# Mutating a nanobody against NADPH-dependent 7-cyano-7-deazaguanine reductase

Target sequence: MTTRKESELEGVTLLGNQGTNYLFEYAPDVLESFPNKHVNRDYFVKFNCPEFTSLCPKTGQPDFATIYISYIPDEKMVESKSLKLYLFSFRNHGDFHEDCMNIIMNDLIELMDPRYIEVWGKFTPRGGISIDPYTNYGKPGTKYEKMAEYRMMNHDLYPETIDNR

Starting nanobody: QVQLVESGGGLVQAGGSLRLSCAASGRTSSLRLMGWFRQAPGKERESVAAIYRITRTTHYADSVKGRFTISRDNSKNTVYLQMNSLKPEDTAVYYCAAREPRTIDNSGPLEYWGQGTQVTVSS

Structure prediction before any mutation:
């Protein structure tokens, strides 16, 4: 028997309908995919997301970042308006900077099953320190897994657009 | 278009174990999340465990952490719930559920539910 139910398995409802704390909810269910029409070749799609905001888990203060999401699609691509709404849902999500980048990457992996994906956050300094997490993934057992290793080893820790003169 | 069939329920003494299975058929390659819910008589349905398709990330209700294990075999489109150290409080109808992500051209249901399987834990 298949019974249609609203969103009980995802986001707010996955952990139960029993009185969730909405201050820490993000909305992975808004993510929407569409077909890749060019499956026979590799190409990057890059999203530059300069308005990312999340909450500091210790202070409750907002953290601001620019997020770079780059992926090589397989059969599915993420719809850009839905990605925008998804990223905005983090404004009330209280997680560390590193965890947010990994959460974003994992949610996009589950949406699209991409050949390759990387997520790079550049957070505004807090207390004199900025934290720039980088995470990536290539489909296991494929050349993209090796690409992920290579790009991790060669990730530019001193990009020319920061204070490294 | 997606059907879920549970099996493995039954009667077991407290402290015992059961393994539930849920086989998915139909258009299963898009089932991003699969999991288990349960409903005891006179109580509201509650989530038990869930597992993602690709990253294999799992979630458990606090009441079952350490006792229950969810796993998934994508080649068979089957999710399993290994239930150990069963308590009378675990007595319920267990439902398999699955969810696919939104797509721009999908007008069908995004959530699918099985018929449920009875688990009874006697004292």
């Amino acid at each position: 028997m298949t019974t249609r139910k609203e969103s009980e398995l995802e986001g707010v409802t996955l952990l139960g309908n029993q009185g969730t704390n909405y201050l820490f909810e993000y909305a992975p269910d808004v993510l929407e995919s569409f077909p890749n029409k060019h499956v026979n070749r590799d190409y990057f799609v890059k999203f530059n997301c300069p308005e990312f905001t999340s909450l500091c888990p210790k202070t409750g203060q907002p953290d601001f970042a620019t997020i770079y999401i780059s992926y090589i699609p397989d059969e599915k691509m993420v719809e850009s308006k839905s990605l925008k709404l998804y990223l905005f849902s983090f404004r009330n999500h209280g997680d560390f900077h590193e965890d947010c980048m990994n959460i974003i990457m994992n949610d996009l992996i589950e949406l699209m099953d991409p050949r390759y994906i990387e997520v790079w956050g550049k957070f505004t300094p807090r207390g004199g320190i900025s934290i720039d997490p980088y995470t990536n993934y290539g489909k296991p057992g494929t050349k993209y897994e090796k690409m992920a290793e290579y790009r991790m080893m060669n990730h530019d820790l001193y990009p020319e657009t920061i204070d490294n003169r | 278009q997606v059907q879920l069939v549970e099996s493995g329920g039954g009667l077991v003494q407290a402290g015992g174990s059961l393994r539930l299975s849920c086989a998915a058929s139909g258009r299963t390659s898009s089932l991003r999340l699969m999991g288990w819910f349960r409903q005891a008589p006179g109580k509201e349905r509650e989530s038990v465990a869930a597992i993602y398709r690709i990253t294999r990330t799992t979630h458990y209700a606090d009441s079952v952490k350490g006792r229950f294990t969810i796993s998934r075999d994508n080649s068979k489109n089957t999710v399993y719930l290994q239930m150990n150290s069963l308590k009378p409080e675990d007595t319920a109808v267990y439902y398999c559920a699955a969810r696919e992500p939104r797509t721009i051209d999908n007008s069908g249901p995004l959530e699918y539910w099985g018929q449920g399987t009875q688990v009874t834990v006697s004292s």

The nanobody meets three parts of the reductase. CDR2 lies against the target helix carrying N106, I109 and E110. CDR3 follows the stretch from D29 to F34, with CDR1 also reaching D29. Framework and CDR3 residues cover L9 in the target's N-terminal loop. Numbering is sequential along each chain and follows no antibody scheme.

All structures and effects on binding are a prediction model's plausible estimates, not measurements. Each mutant is built on and compared with the working design, initially the starting nanobody.

## R32H and T55S

Changing R to H at position 32 and T to S at position 55 is predicted to be very harmful. Binder R32 forms a salt bridge with target D29, which a shorter, mostly neutral histidine is unlikely to keep. Serine lacks the methyl group that binder T55 can offer the target helix. Either loss could matter, but the mutant cannot be placed reliably, and it is dropped.

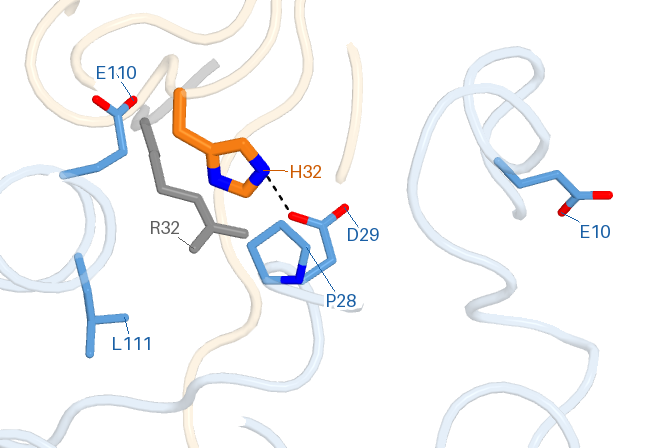
R to H at position 32 near target D29 and E110, with the old side chain gray, the new one orange and target residues blue. Throughout, dashed lines are the polar contacts of just the one model drawn; some don't hold up in repeat predictions, and the text doesn't count them.

## L33I, I54A, T55Y and Y112T

Predicted affinity decreases sharply with L to I at position 33, I to A at 54, T to Y at 55 and Y to T at 112. Binder L33 and Y112 only graze the target, whereas I54 and T55 sit against its I109 and E110. Shrinking one helix contact while enlarging its neighbor may spoil the fit, though no dependable pose shows this.

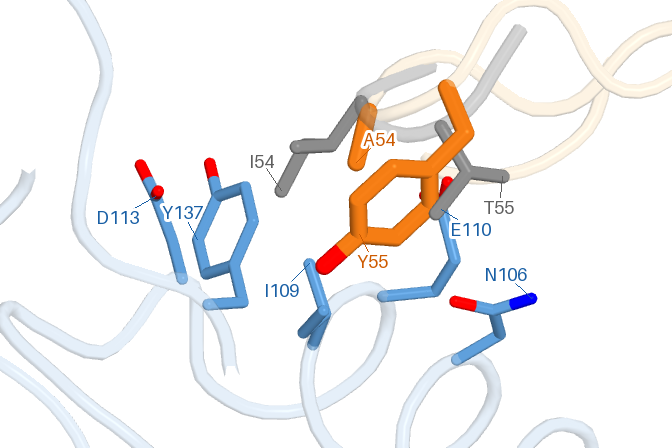
T to Y at position 55 and I to A at 54, overlaid on the earlier pose beside target I109 and E110.

## A50K and A98P

The mutant with A to K at position 50 and A to P at 98 underperforms badly in silico. Binder A50 has no persistent target contact and A98 merely brushes target L9, so the contacts do not explain the result. A long charged side chain or a backbone-constraining proline may disturb the nanobody's own fold.

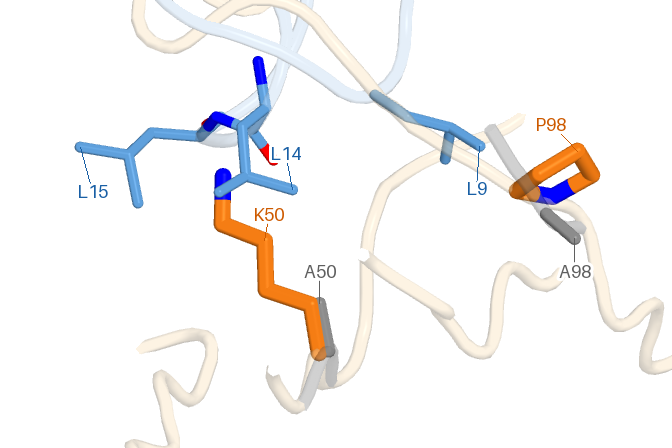
A to K at position 50 and A to P at 98, overlaid on the earlier pose with target L9, L14 and L15.

## H59D, A98S, I104L and Y112K

Together, H to D at position 59, A to S at 98, I to L at 104 and Y to K at 112 are expected to hurt. Of these binder residues, only I104 is well engaged, pairing its backbone with target S33 and resting on F34. Leucine lacks the β-branching that favors an extended backbone, but the mutant's placement is uncertain and the cause stays open.

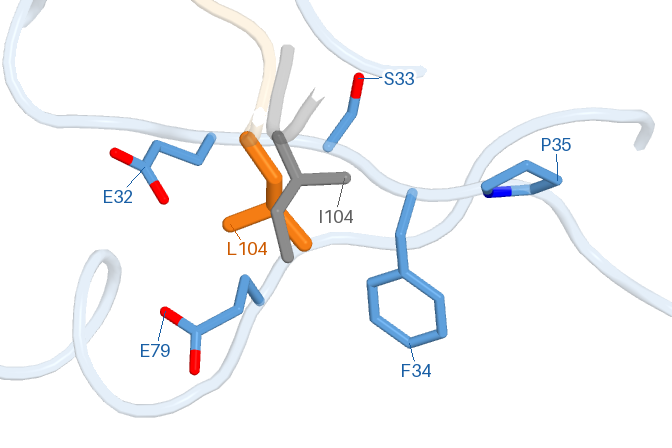
I to L at position 104, with target E32, S33 and F34.

## Y52N and L110F

Mutating Y to N at position 52 and L to F at 110 is predicted to destabilize the complex severely. Binder Y52 lies against target E110, while binder L110 makes no lasting contact. Losing the broad aromatic surface is a plausible cause, although no clear pose emerges.

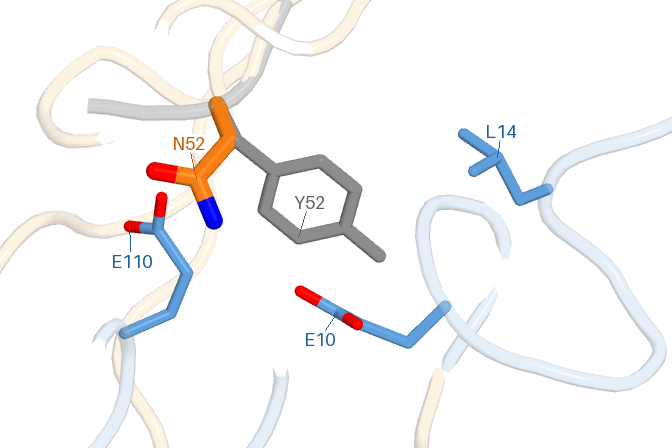
Y to N at position 52, overlaid on the earlier pose near target L14 and E110.

## R102Y and Y112T

A large decrease in predicted affinity follows R to Y at position 102 and Y to T at 112. Binder R102 lies along target E32 and hydrogen-bonds to the backbone of D29 and S33, while Y112 scarcely reaches target T2. The new contacts are unresolved, but tyrosine presumably suits this acidic stretch less well than a flexible cation.

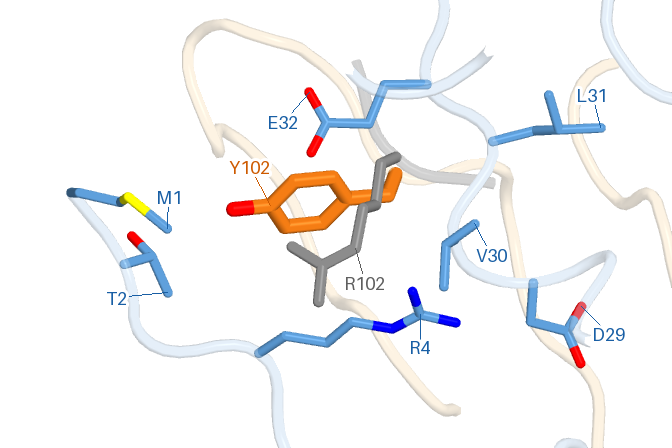
R to Y at position 102, with target D29, V30 and E32.

## R32D, Y52L, R99G and I104L

Combining R to D at position 32, Y to L at 52, R to G at 99 and I to L at 104 is expected to hurt greatly. Both binder arginines form salt bridges with target D29. The mutant removes both, adds a potentially repulsive acid and alters two packing residues, and it finds no convincing pose.

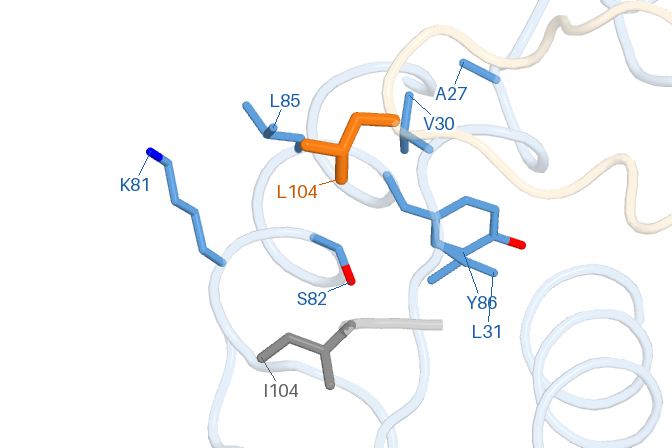
I to L at position 104, overlaid on the earlier pose, with target V30, L31 and L85 among the residues drawn.

## R99A and E111R

Changing R to A at position 99 and E to R at 111 is predicted to be harmless, but brings no gain. Binder A99 gives up the salt bridge to target D29, and position 111 trades hydrogen bonds with the backbone of target E8 and L9 for bonding to that of T13. As the nanobody shifts, its F37 meets target L14, and its R102 swaps the D29 hydrogen bond for a salt bridge with E32. Gains and losses apparently cancel, and the working design is unchanged.

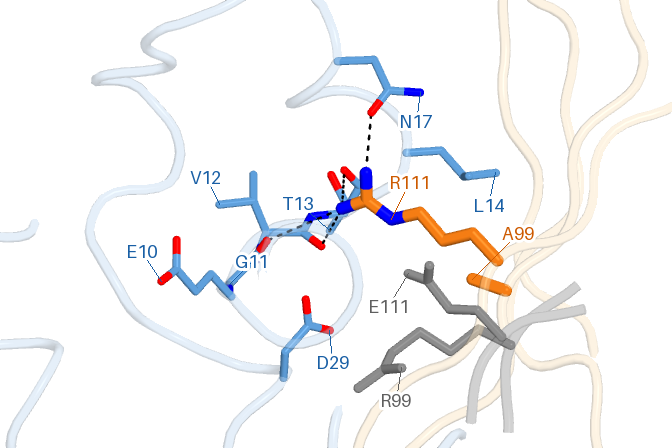
E to R at position 111 and R to A at 99, with target T13, L14 and D29.

## R32E and R99L

The pair R to E at position 32 and R to L at 99 is predicted to be highly harmful. Target D29 again loses both cationic partners, and the new glutamate would face target D29 and E110. Charge repulsion is a reasonable inference, with no reliable pose to confirm it.

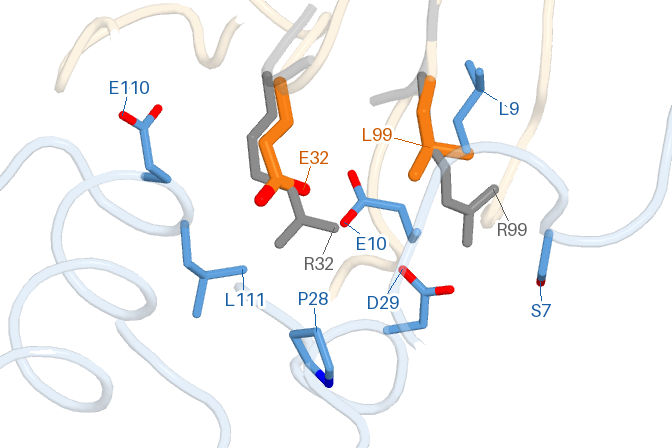
R to L at position 99 and R to E at 32, overlaid on the earlier pose near target L9, D29 and E110.

## L33F and A98L

With L to F at position 33 and A to L at 98, the nanobody underperforms in silico. Both original residues lightly touch target L9. Enlarging them yields no well-defined complex, perhaps because there is little room for extra bulk.

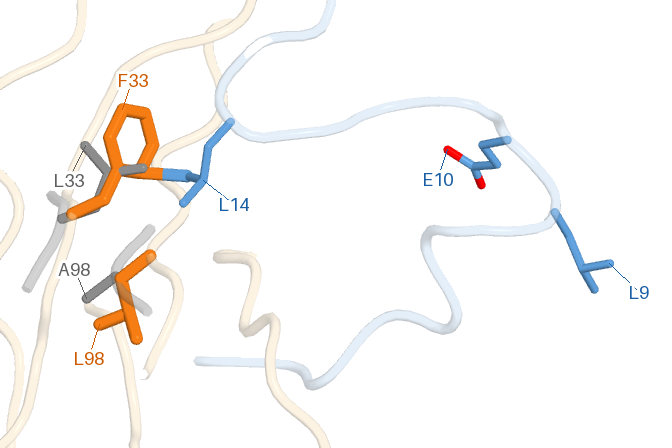
L to F at position 33 and A to L at 98, with target L9, E10 and L14.

## T57I, T103N, I104V and E111A

Predicted affinity increases with T to I at position 57, T to N at 103, I to V at 104 and E to A at 111. In a shifted pose, binder I57 reaches target N106, where threonine had no stable contact. V104, still β-branched, keeps target S33 and F34 and adds E32, while N103 remains peripheral. A111 loses the glutamate's hydrogen bonds but removes a negative charge near an acidic target loop. Added packing and reduced repulsion may both contribute, and all four mutations enter the working design.

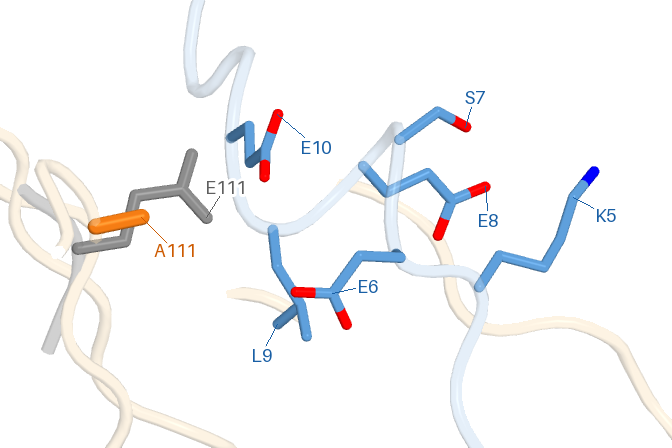
E to A at position 111, with target K5, E8 and L9.

## S30D and R99K

Mutating S to D at position 30 and R to K at 99 is predicted to stabilize the complex. The pose moves, and binder D30 forms a salt bridge with target K76, where serine had no regular partner. Binder K99 preserves the bridge to target D29. The added charge pair is the likelier explanation, though it is not tested alone. Both mutations are carried forward.

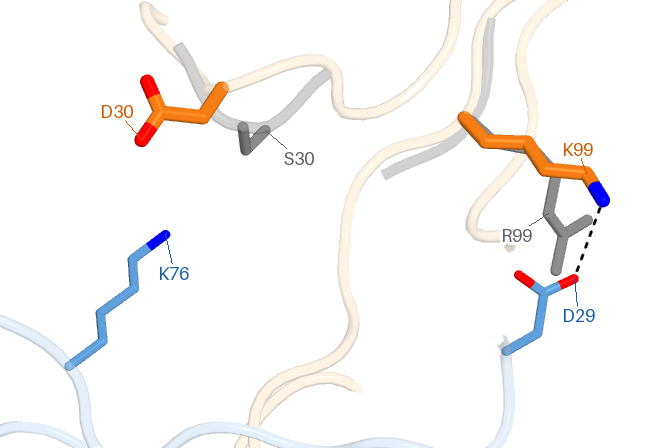
R to K at position 99 and S to D at 30, with target D29 and K76 and the old binder overlaid on the new pose.

## R32S and S107G

The mutant carrying R to S at position 32 and S to G at 107 outperforms the working design in silico. Binder S32 loses the salt bridge to target D29 and only skims E110, while position 107 has no consistent contact before or after. The nanobody resettles, and its V104 regains contact with target E32. The contacts explain this poorly, but with K99 serving D29, a small neutral residue may allow a better overall fit. Both mutations are kept.

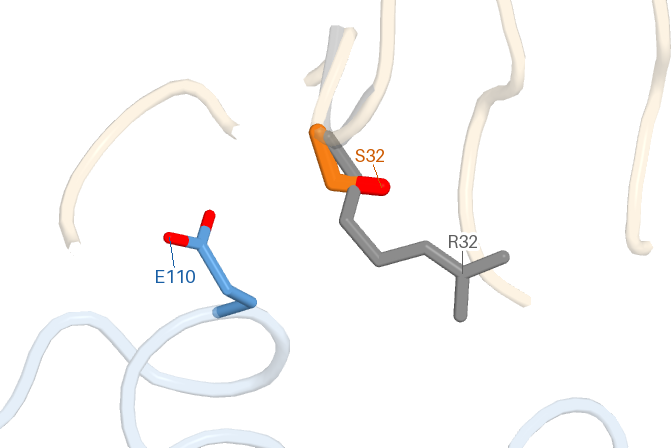
R to S at position 32 beside target E110, with the old binder overlaid on the new pose.

## Y52F and R102N

Changing Y to F at position 52 and R to N at 102 is predicted to be strongly harmful. In the working design, Y52 lies against target L14 and hydrogen-bonds to its backbone, whereas F52 retains only the E110 contact. Binder N102 still touches target E32 and pairs with S33, but loses the E32 salt bridge and a hydrogen bond to the V30 backbone. These losses suggest that the hydroxyl, the guanidinium or both matter.

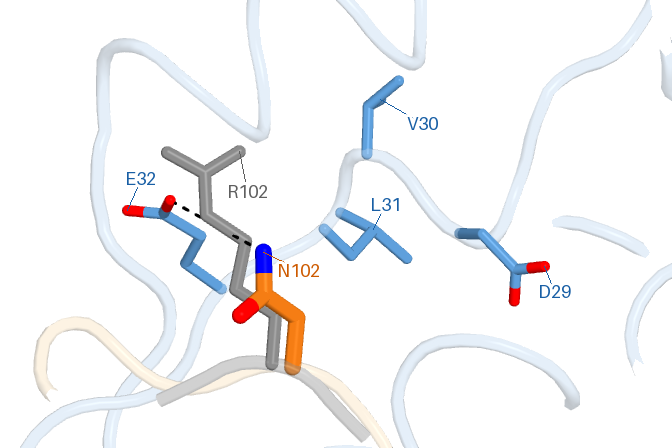
R to N at position 102, with target D29, V30, L31 and E32.

## Y52V and T55R

Predicted affinity decreases steeply with Y to V at position 52 and T to R at 55. Valine cannot reproduce binder Y52's hydrogen bond to target L14, and arginine may be too large for T55's place against the helix, despite the acidic target E110 nearby. No trustworthy pose is available to check either idea, and the mutant is dropped.

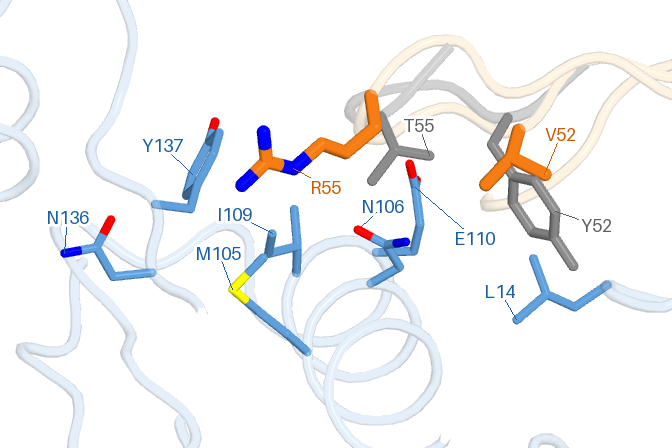
T to R at position 55 and Y to V at 52, overlaid on the earlier pose near target L14, N106 and E110.

## The final design and what the predictions favor

The best design is the working design reached with R to S at position 32 and S to G at 107: QVQLVESGGGLVQAGGSLRLSCAASGRTSDLSLMGWFRQAPGKERESVAAIYRITRITHYADSVKGRFTISRDNSKNTVYLQMNSLKPEDTAVYYCAAKEPRNVDNGGPLAYWGQGTQVTVSS

It carries D30, S32, I57, K99, N103, V104, G107 and A111. It far outperforms the starting nanobody in silico, and its interface is modelled with confidence.

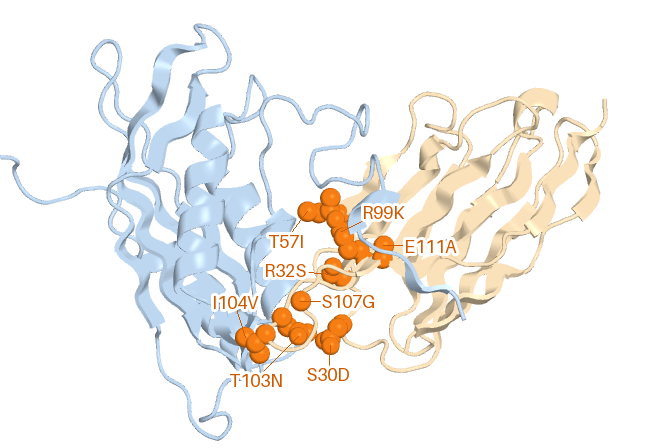
The final complex, with the target pale blue, the binder pale orange and the mutated side chains as orange spheres.

At the target helix, the predictions favor β-branched side chains at binder positions 54, 55 and 57, with tyrosine at 52 spanning target E110 and L14. Along the acidic stretch, they favor cations at 99 and 102 for target D29 and E32, and valine at 104 against S33 and F34. An acid at binder position 30 complements target K76, while the nonpolar F37, A111 and W113 cover target L9.

The predictions argue against an acid at binder position 32, where serine is accepted, and against removing the positive charge from both 32 and 99. They also disfavor replacing Y52, T55 or R102, and changing A98. Every mutant combines several mutations, so these preferences for individual positions remain inferences.